# A nanobody against adenosylcobinamide kinase, swap by swap

The starting design was a nanobody with all three CDR loops resting on adenosylcobinamide kinase from Lachnospiraceae.

Target: MQLYIGGYAQGKLAYVQEKLKGQEVPVVNDLHLWVKQLLQEGKPAEEIVLQYYKEHPDCIFICDEIGNGIVPMEKQEREYRERVGRLLIRLAEEAETVERIICGMGQKIK

Starting nanobody: DVQLVESGGGLVQPGGSLRLSCAASESSFSLYNTAWYRQGPGEQRELVAVIFPFDSTYYADSVKGRFTISRDNAKNMVYLLMSNLRPEDTAVYYCNRDGITPWGQGTQVTVSS

Here is the predicted structure of the unmutated complex.
Amino acid sequence: MQLYIGGYAQGKLAYVQEKLKGQEVPVVNDLHLWVKQLLQEGKPAEEIVLQYYKEHPDCIFICDEIGNGIVPMEKQEREYRERVGRLLIRLAEEAETVERIICGMGQKIK
Amino acid sequence: DVQLVESGGGLVQPGGSLRLSCAASESSFSLYNTAWYRQGPGEQRELVAVIFPFDSTYYADSVKGRFTISRDNAKNMVYLLMSNLRPEDTAVYYCNRDGITPWGQGTQVTVSS
Repeated sequence: MQLYIGGYAQGKLAYVQEKLKGQEVPVVNDLHLWVKQLLQEGKPAEEIVLQYYKEHPDCIFICDEIGNGIVPMEKQEREYRERVGRLLIRLAEEAETVERIICGMGQKIK
Repeated sequence: DVQLVESGGGLVQPGGSLRLSCAASESSFSLYNTAWYRQGPGEQRELVAVIFPFDSTYYADSVKGRFTISRDNAKNMVYLLMSNLRPEDTAVYYCNRDGITPWGQGTQVTVSS
């Protein structure tokens, strides 16, 4: 699988769309929002996302880097940031490529 | 190639409702995020709603409680039910299978008295 990460409004989706022109690969954009909704629903978010990867091993995940900056005061928001961060570490271990998108430009990490 | 076509826009009074439709050429909506975006006059395109794999949904704060995104895989359709519409909801609405499809022409929604 491929993993694309970066800050809000860094052009991640447009970058991935340009790289994948003409390919029909499953893409999960805004993975951080999917995790947020799964947690709010009381579901095992990491297990569900990893199950999707098992069923679609060529998939692409696009995720905001939400663990940077000032630590939130609310417990639920801190837990959310930690859970996304743990999931991203797990996905990066499985990924064939990991790229960070900064100002519309990709930086290969893996 | 998958092509997405938006429809169902129109002119509606404040407080009214519309249902937008997003049609795909293939039955693969369950594998991807499908998102609705909108772009008002002189504004940037903004995210409105997303439907994720296994039917989890996300809404922008500005539309939460008023808009509902749904998917009908048998009909190859994604819908955006908009209710209690306000003048600030006036925009061209686009659906997109994030990371795969080019932007379509969109469908115009105009909310005015």

Numbering runs sequentially along each chain, not by an antibody scheme. All structures and effects were computed, and none was measured experimentally.

CDR1 lay along the target's V25–N29 segment and reached its Y52 and H56. In CDR2, the binder's F52, P53, F54 and Y58 covered a helical patch that included the target's L33, W34 and I48. CDR3 met the target's L13, V27 and N29. Each variant was compared with the parent sequence, the best design up to that point.

## The CDR1 face and its neighbors

L31→F/D98→G outperformed the starting design in silico. Like the leucine, F31 packed against the target's H56 and hydrogen-bonded through its backbone to target Y52. G98 replaced a side-chain hydrogen bond to target N29 with a backbone one and removed a negative charge near target D30, while binder I100 gained contact with target Q17. Relief of repulsion is a plausible explanation, although neither swap was tested alone. Both entered the parent sequence.

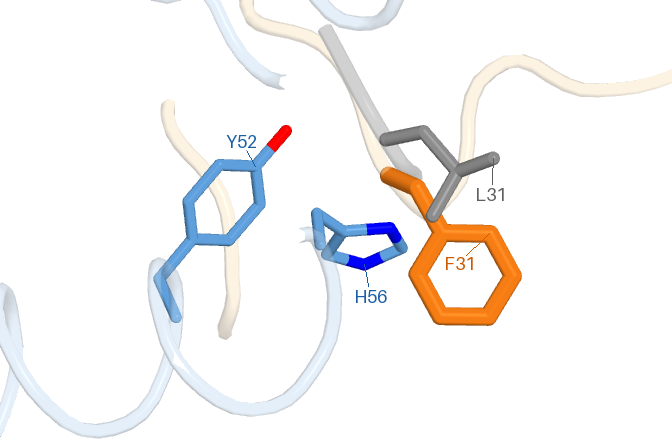
L31→F beside target Y52 and H56, with the old side chain gray, the new one orange and target residues blue. These views use one predicted model apiece and draw its polar contacts as dashes; only those that persist from model to model count as bonds in the text.

Y32→W left predicted affinity about unchanged. The larger ring kept the tyrosine's packing on target V25 and P26 and extended to V27, to no evident benefit. Tyrosine stayed.

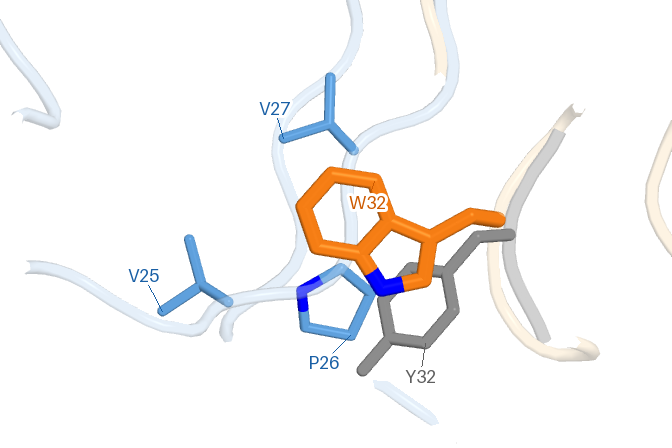
Y32→W with target V25, P26 and V27.

E26→I/F52→T scored far below the parent sequence, and no reliable bound arrangement emerged. Binder E26 had sat near the like-charged target E24, while F52 had covered target D30, L33 and W34. Losing that aromatic cover is the likelier cause, but the swaps were not separated.

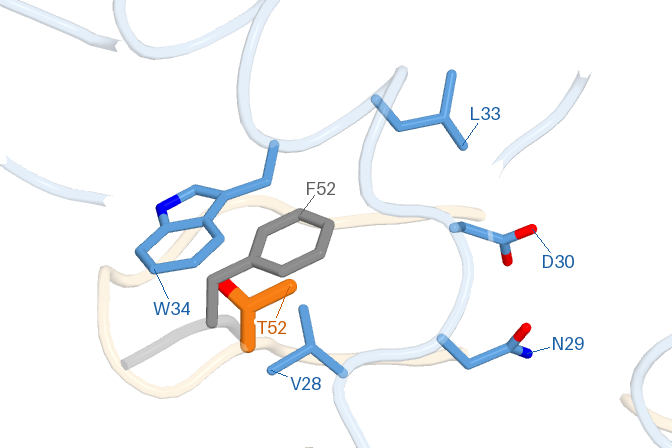
F52→T near target D30, L33 and W34.

## The margins of CDR2 and CDR3

With R97→K, the design scored level with the parent sequence. Arginine had only grazed target E24, and lysine grazed target L13 instead. Both retained a positive charge and neither was firmly engaged, so arginine was kept.

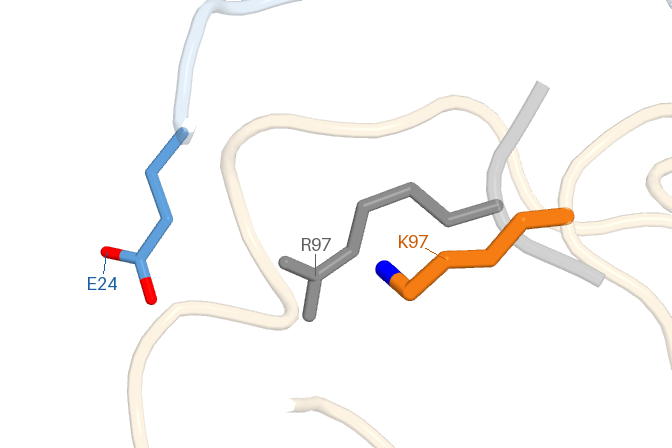
R97→K with target E24.

T57→S/P102→T was computed to be unfavorable. The original residues had made only glancing contact, T57 with target Q37 and P102 with target Q17. Serine formed a backbone hydrogen bond to Q37, and binder N96 gained a bond to Q17. However, binder G98 lost its bond to target N29, and binder F52 and I100 lost some packing. Removing the rigid proline may have unsettled CDR3.

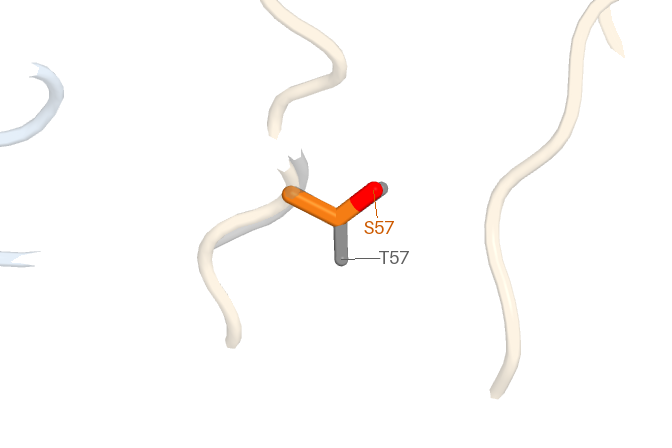
T57→S, with no target residue close enough to be drawn.

## Around the target's V27 strand

Predicted affinity increased with N33→S. Both side chains packed on target V28 and hydrogen-bonded to the backbone of target N29, but serine added a backbone-to-backbone bond with target V27. Binder P53 also reached V28, although G98 lost its bond to N29. The shorter side chain probably let the two backbones approach and pair. S33 was carried forward.

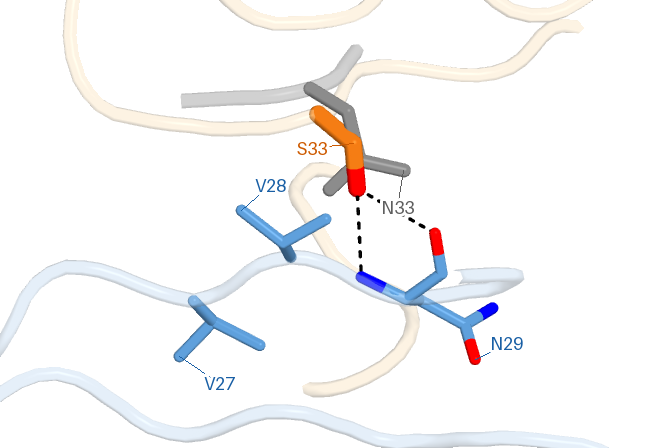
N33→S against target V27, V28 and N29.

G99→A made no appreciable difference in silico. Glycine had brushed target L13, Q17 and N29, and alanine was similarly loose against L13, V16, Q17 and I62. Although binder W103 gained packing on L13, the added methyl seemed merely tolerated and was not retained.

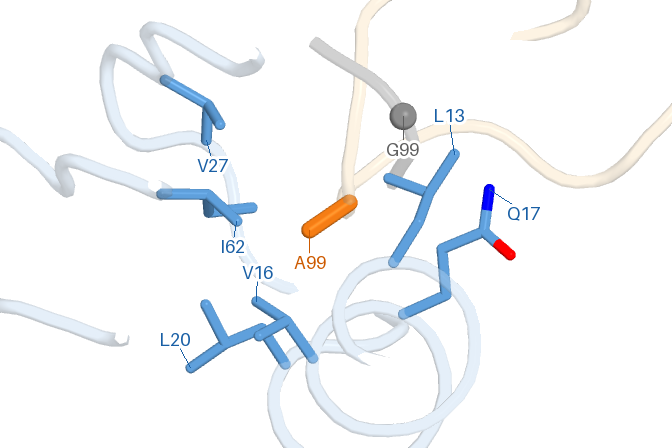
G99→A near target L13, V16, Q17 and I62, with the old binder laid onto the new pose.

Y32→W, now made alongside S33, sharply decreased predicted affinity. In this parent sequence, tyrosine hydrogen-bonded to the backbone of target V25 and packed along V25, P26 and V27. Tryptophan kept only V27 and shifted toward target L13 and Q17. Binder S27 lost its bond to target E24, and S33 lost its packing on target V28. The previously neutral swap apparently no longer fitted once CDR1 had settled against the strand, showing how one position can depend on its neighbor.

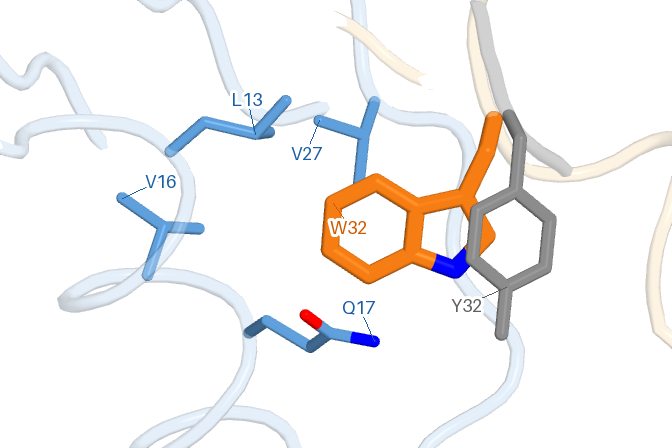
Y32→W among target L13, Q17 and V27, with the old binder laid onto the new pose.

## CDR2 beside the target's L33

Y58→R underperformed by a wide margin in silico. Tyrosine had packed on target L33, whereas the arginine variant could not be placed on the target with confidence. A charged, flexible side chain was probably a poor partner for that leucine.

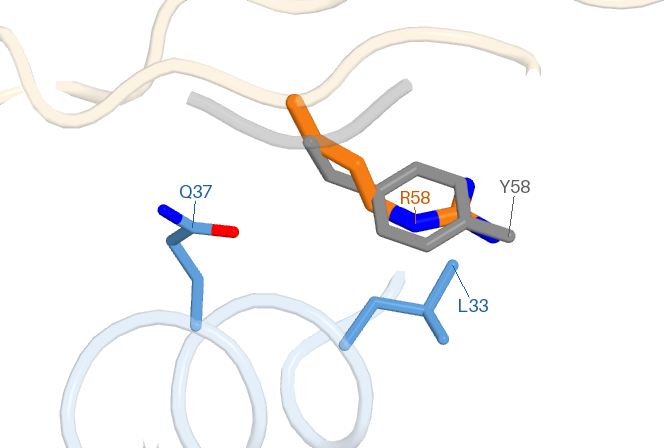
Y58→R near target L33 and Q37.

For Y58→M/I100→V, the computed effect was strongly unfavorable. Methionine preserved the contact with target L33. At position 100, isoleucine had packed on target V16, Q17 and V27, while the shorter valine met L20 and V27. Binder S27 and Y32 also lost their hydrogen bonds to the target. These changes cast suspicion on the valine without clearing the methionine.

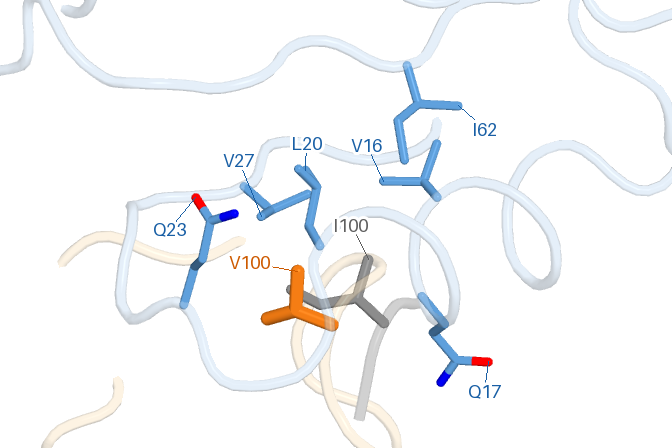
I100→V among target V16, Q17, L20 and V27.

Y58→V scored about the same as the parent sequence. Valine still packed on target L33 and also touched Q37, suggesting that nonpolar contact mattered here more than an aromatic ring. Y58 remained in place.

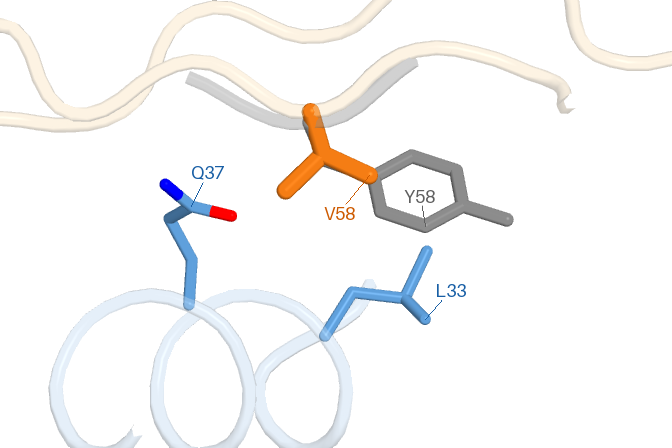
Y58→V against target L33 and Q37.

## The helical patches and the rim

F31→K produced a large increase in predicted affinity. Lysine made the same contacts as phenylalanine, packing on target P26 and H56 and bonding through its backbone to target Y52. Elsewhere, binder I100 moved from target V27 to L20, and binder F54 left target W34. The contacts did not explain a gain this large. Lysine can pack with its carbon chain while leaving its charge in water, which may have suited this acid-rich surface. K31 joined the parent sequence.

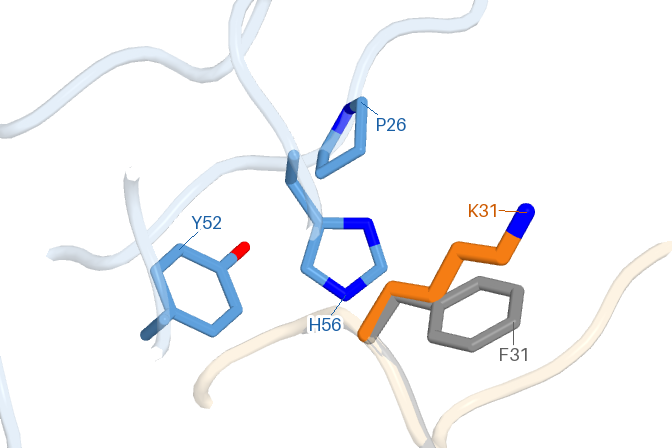
F31→K with target P26, Y52 and H56.

F54→M/R97→L scored below the parent sequence. F54 had packed on target I48, Y52 and E55, but methionine only skimmed I48. R97, by now in a salt bridge with target E24, gave way to a leucine with no lasting target contact. Binder Y32 also lost its bond to target V25. Either swap could have accounted for the decline.

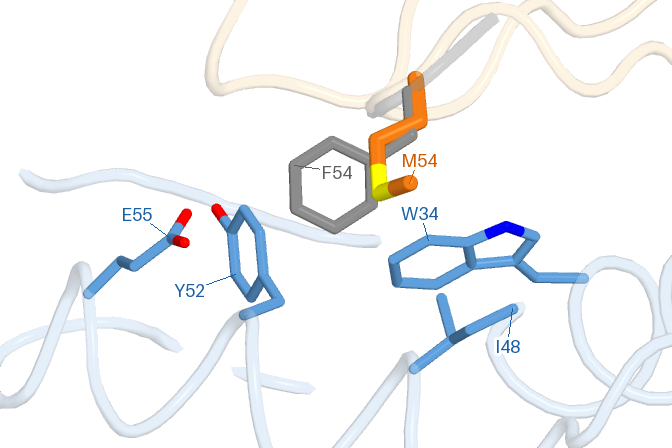
F54→M near target W34, I48, Y52 and E55.

Predicted affinity decreased with S33→M/S56→M. Serine 56 had been only lightly engaged, and methionine there packed broadly on target W34, Q37, L38, E41 and K43. M33, however, lost the serine's hydrogen bonds to target V27 and N29, while binder K31 and Y32 came away from target P26 and V25, respectively. The added CDR2 packing apparently could not offset a loosened CDR1.

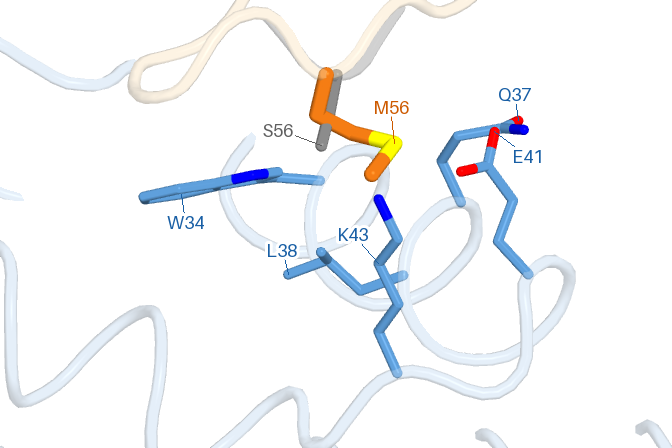
S56→M with target W34, Q37, L38, E41 and K43.

S56→G was computed to be neutral and was not adopted. Serine had skimmed target W34, L38 and E41, and glycine skimmed only Q37, so the serine side chain seemed to contribute little.

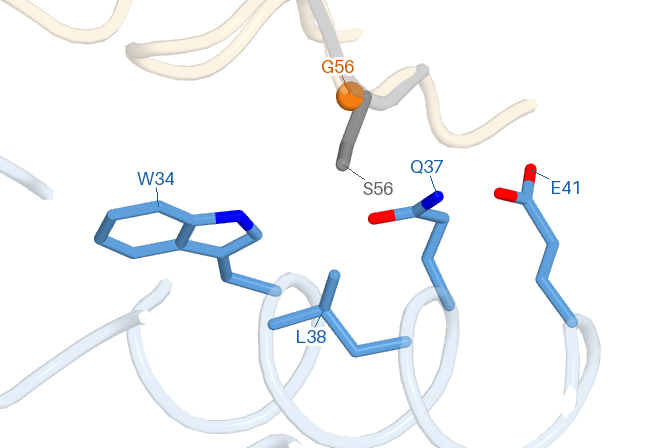
S56→G near target W34, Q37, L38 and E41.

S33→I/I100→H fell far short of the parent sequence in silico. Like methionine, I33 packed on target V28 and N29 but lacked the serine's hydrogen bonds, and binder K31 and Y32 again lost contacts. Histidine gave up the isoleucine's packing on target V16, Q17 and L20, moving toward K21 and G22 and bonding to the backbone of Q17 and G22. Both a bulkier residue against the strand and the loss of nonpolar packing may have contributed.

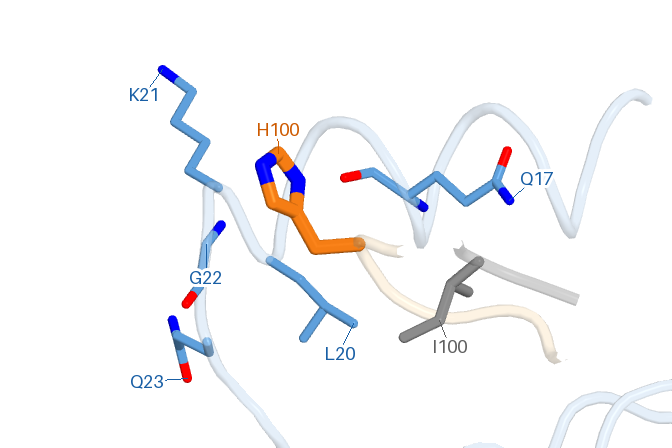
I100→H near target Q17, L20, K21 and G22, with the old binder laid onto the new pose.

## What the target wants from a binder

The best design carried L31→K/N33→S/D98→G and scored far above the start, with a confidently predicted interface.

Final nanobody: DVQLVESGGGLVQPGGSLRLSCAASESSFSKYSTAWYRQGPGEQRELVAVIFPFDSTYYADSVKGRFTISRDNAKNMVYLLMSNLRPEDTAVYYCNRGGITPWGQGTQVTVSS

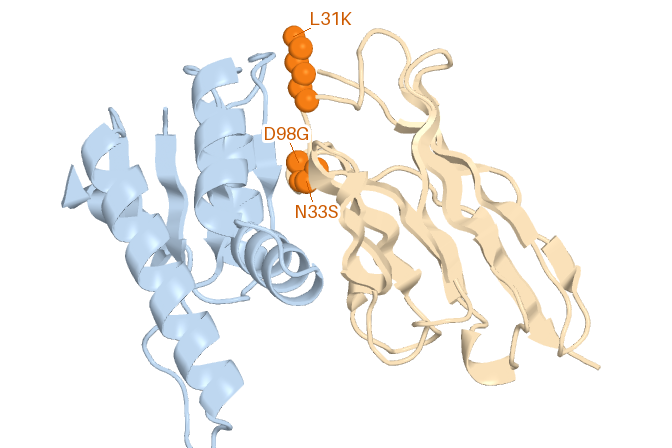
The final complex, with the target pale blue, the binder pale orange and the side chains that differ from the start shown as orange spheres.

The predictions favored a CDR1 fitted closely to the target's V25–N29 segment: lysine at binder position 31, tyrosine at 32 and a small serine at 33 that permitted backbone pairing. Tryptophan at 32 was strongly disfavored beside that serine, and both variants with a bulky nonpolar residue at 33 lost ground, though each carried a second swap.

In CDR2, the favored designs kept F52, P53 and F54 over the target's L33, W34, I48 and Y52. Binder position 58 accepted tyrosine or valine against target L33, but not arginine. In CDR3, they kept R97 near target E24, an uncharged glycine at 98 and I100 against target V16, Q17 and L20. The support for F52, F54 and these CDR3 choices came from paired swaps and was therefore less certain. Binder positions 56 and 99 tolerated small residues interchangeably.

Overall, the predictions favored preserving the backbone hydrogen bonds and nonpolar packing, keeping acidic side chains away from target D30, and avoiding extra bulk that displaced CDR1 from the strand.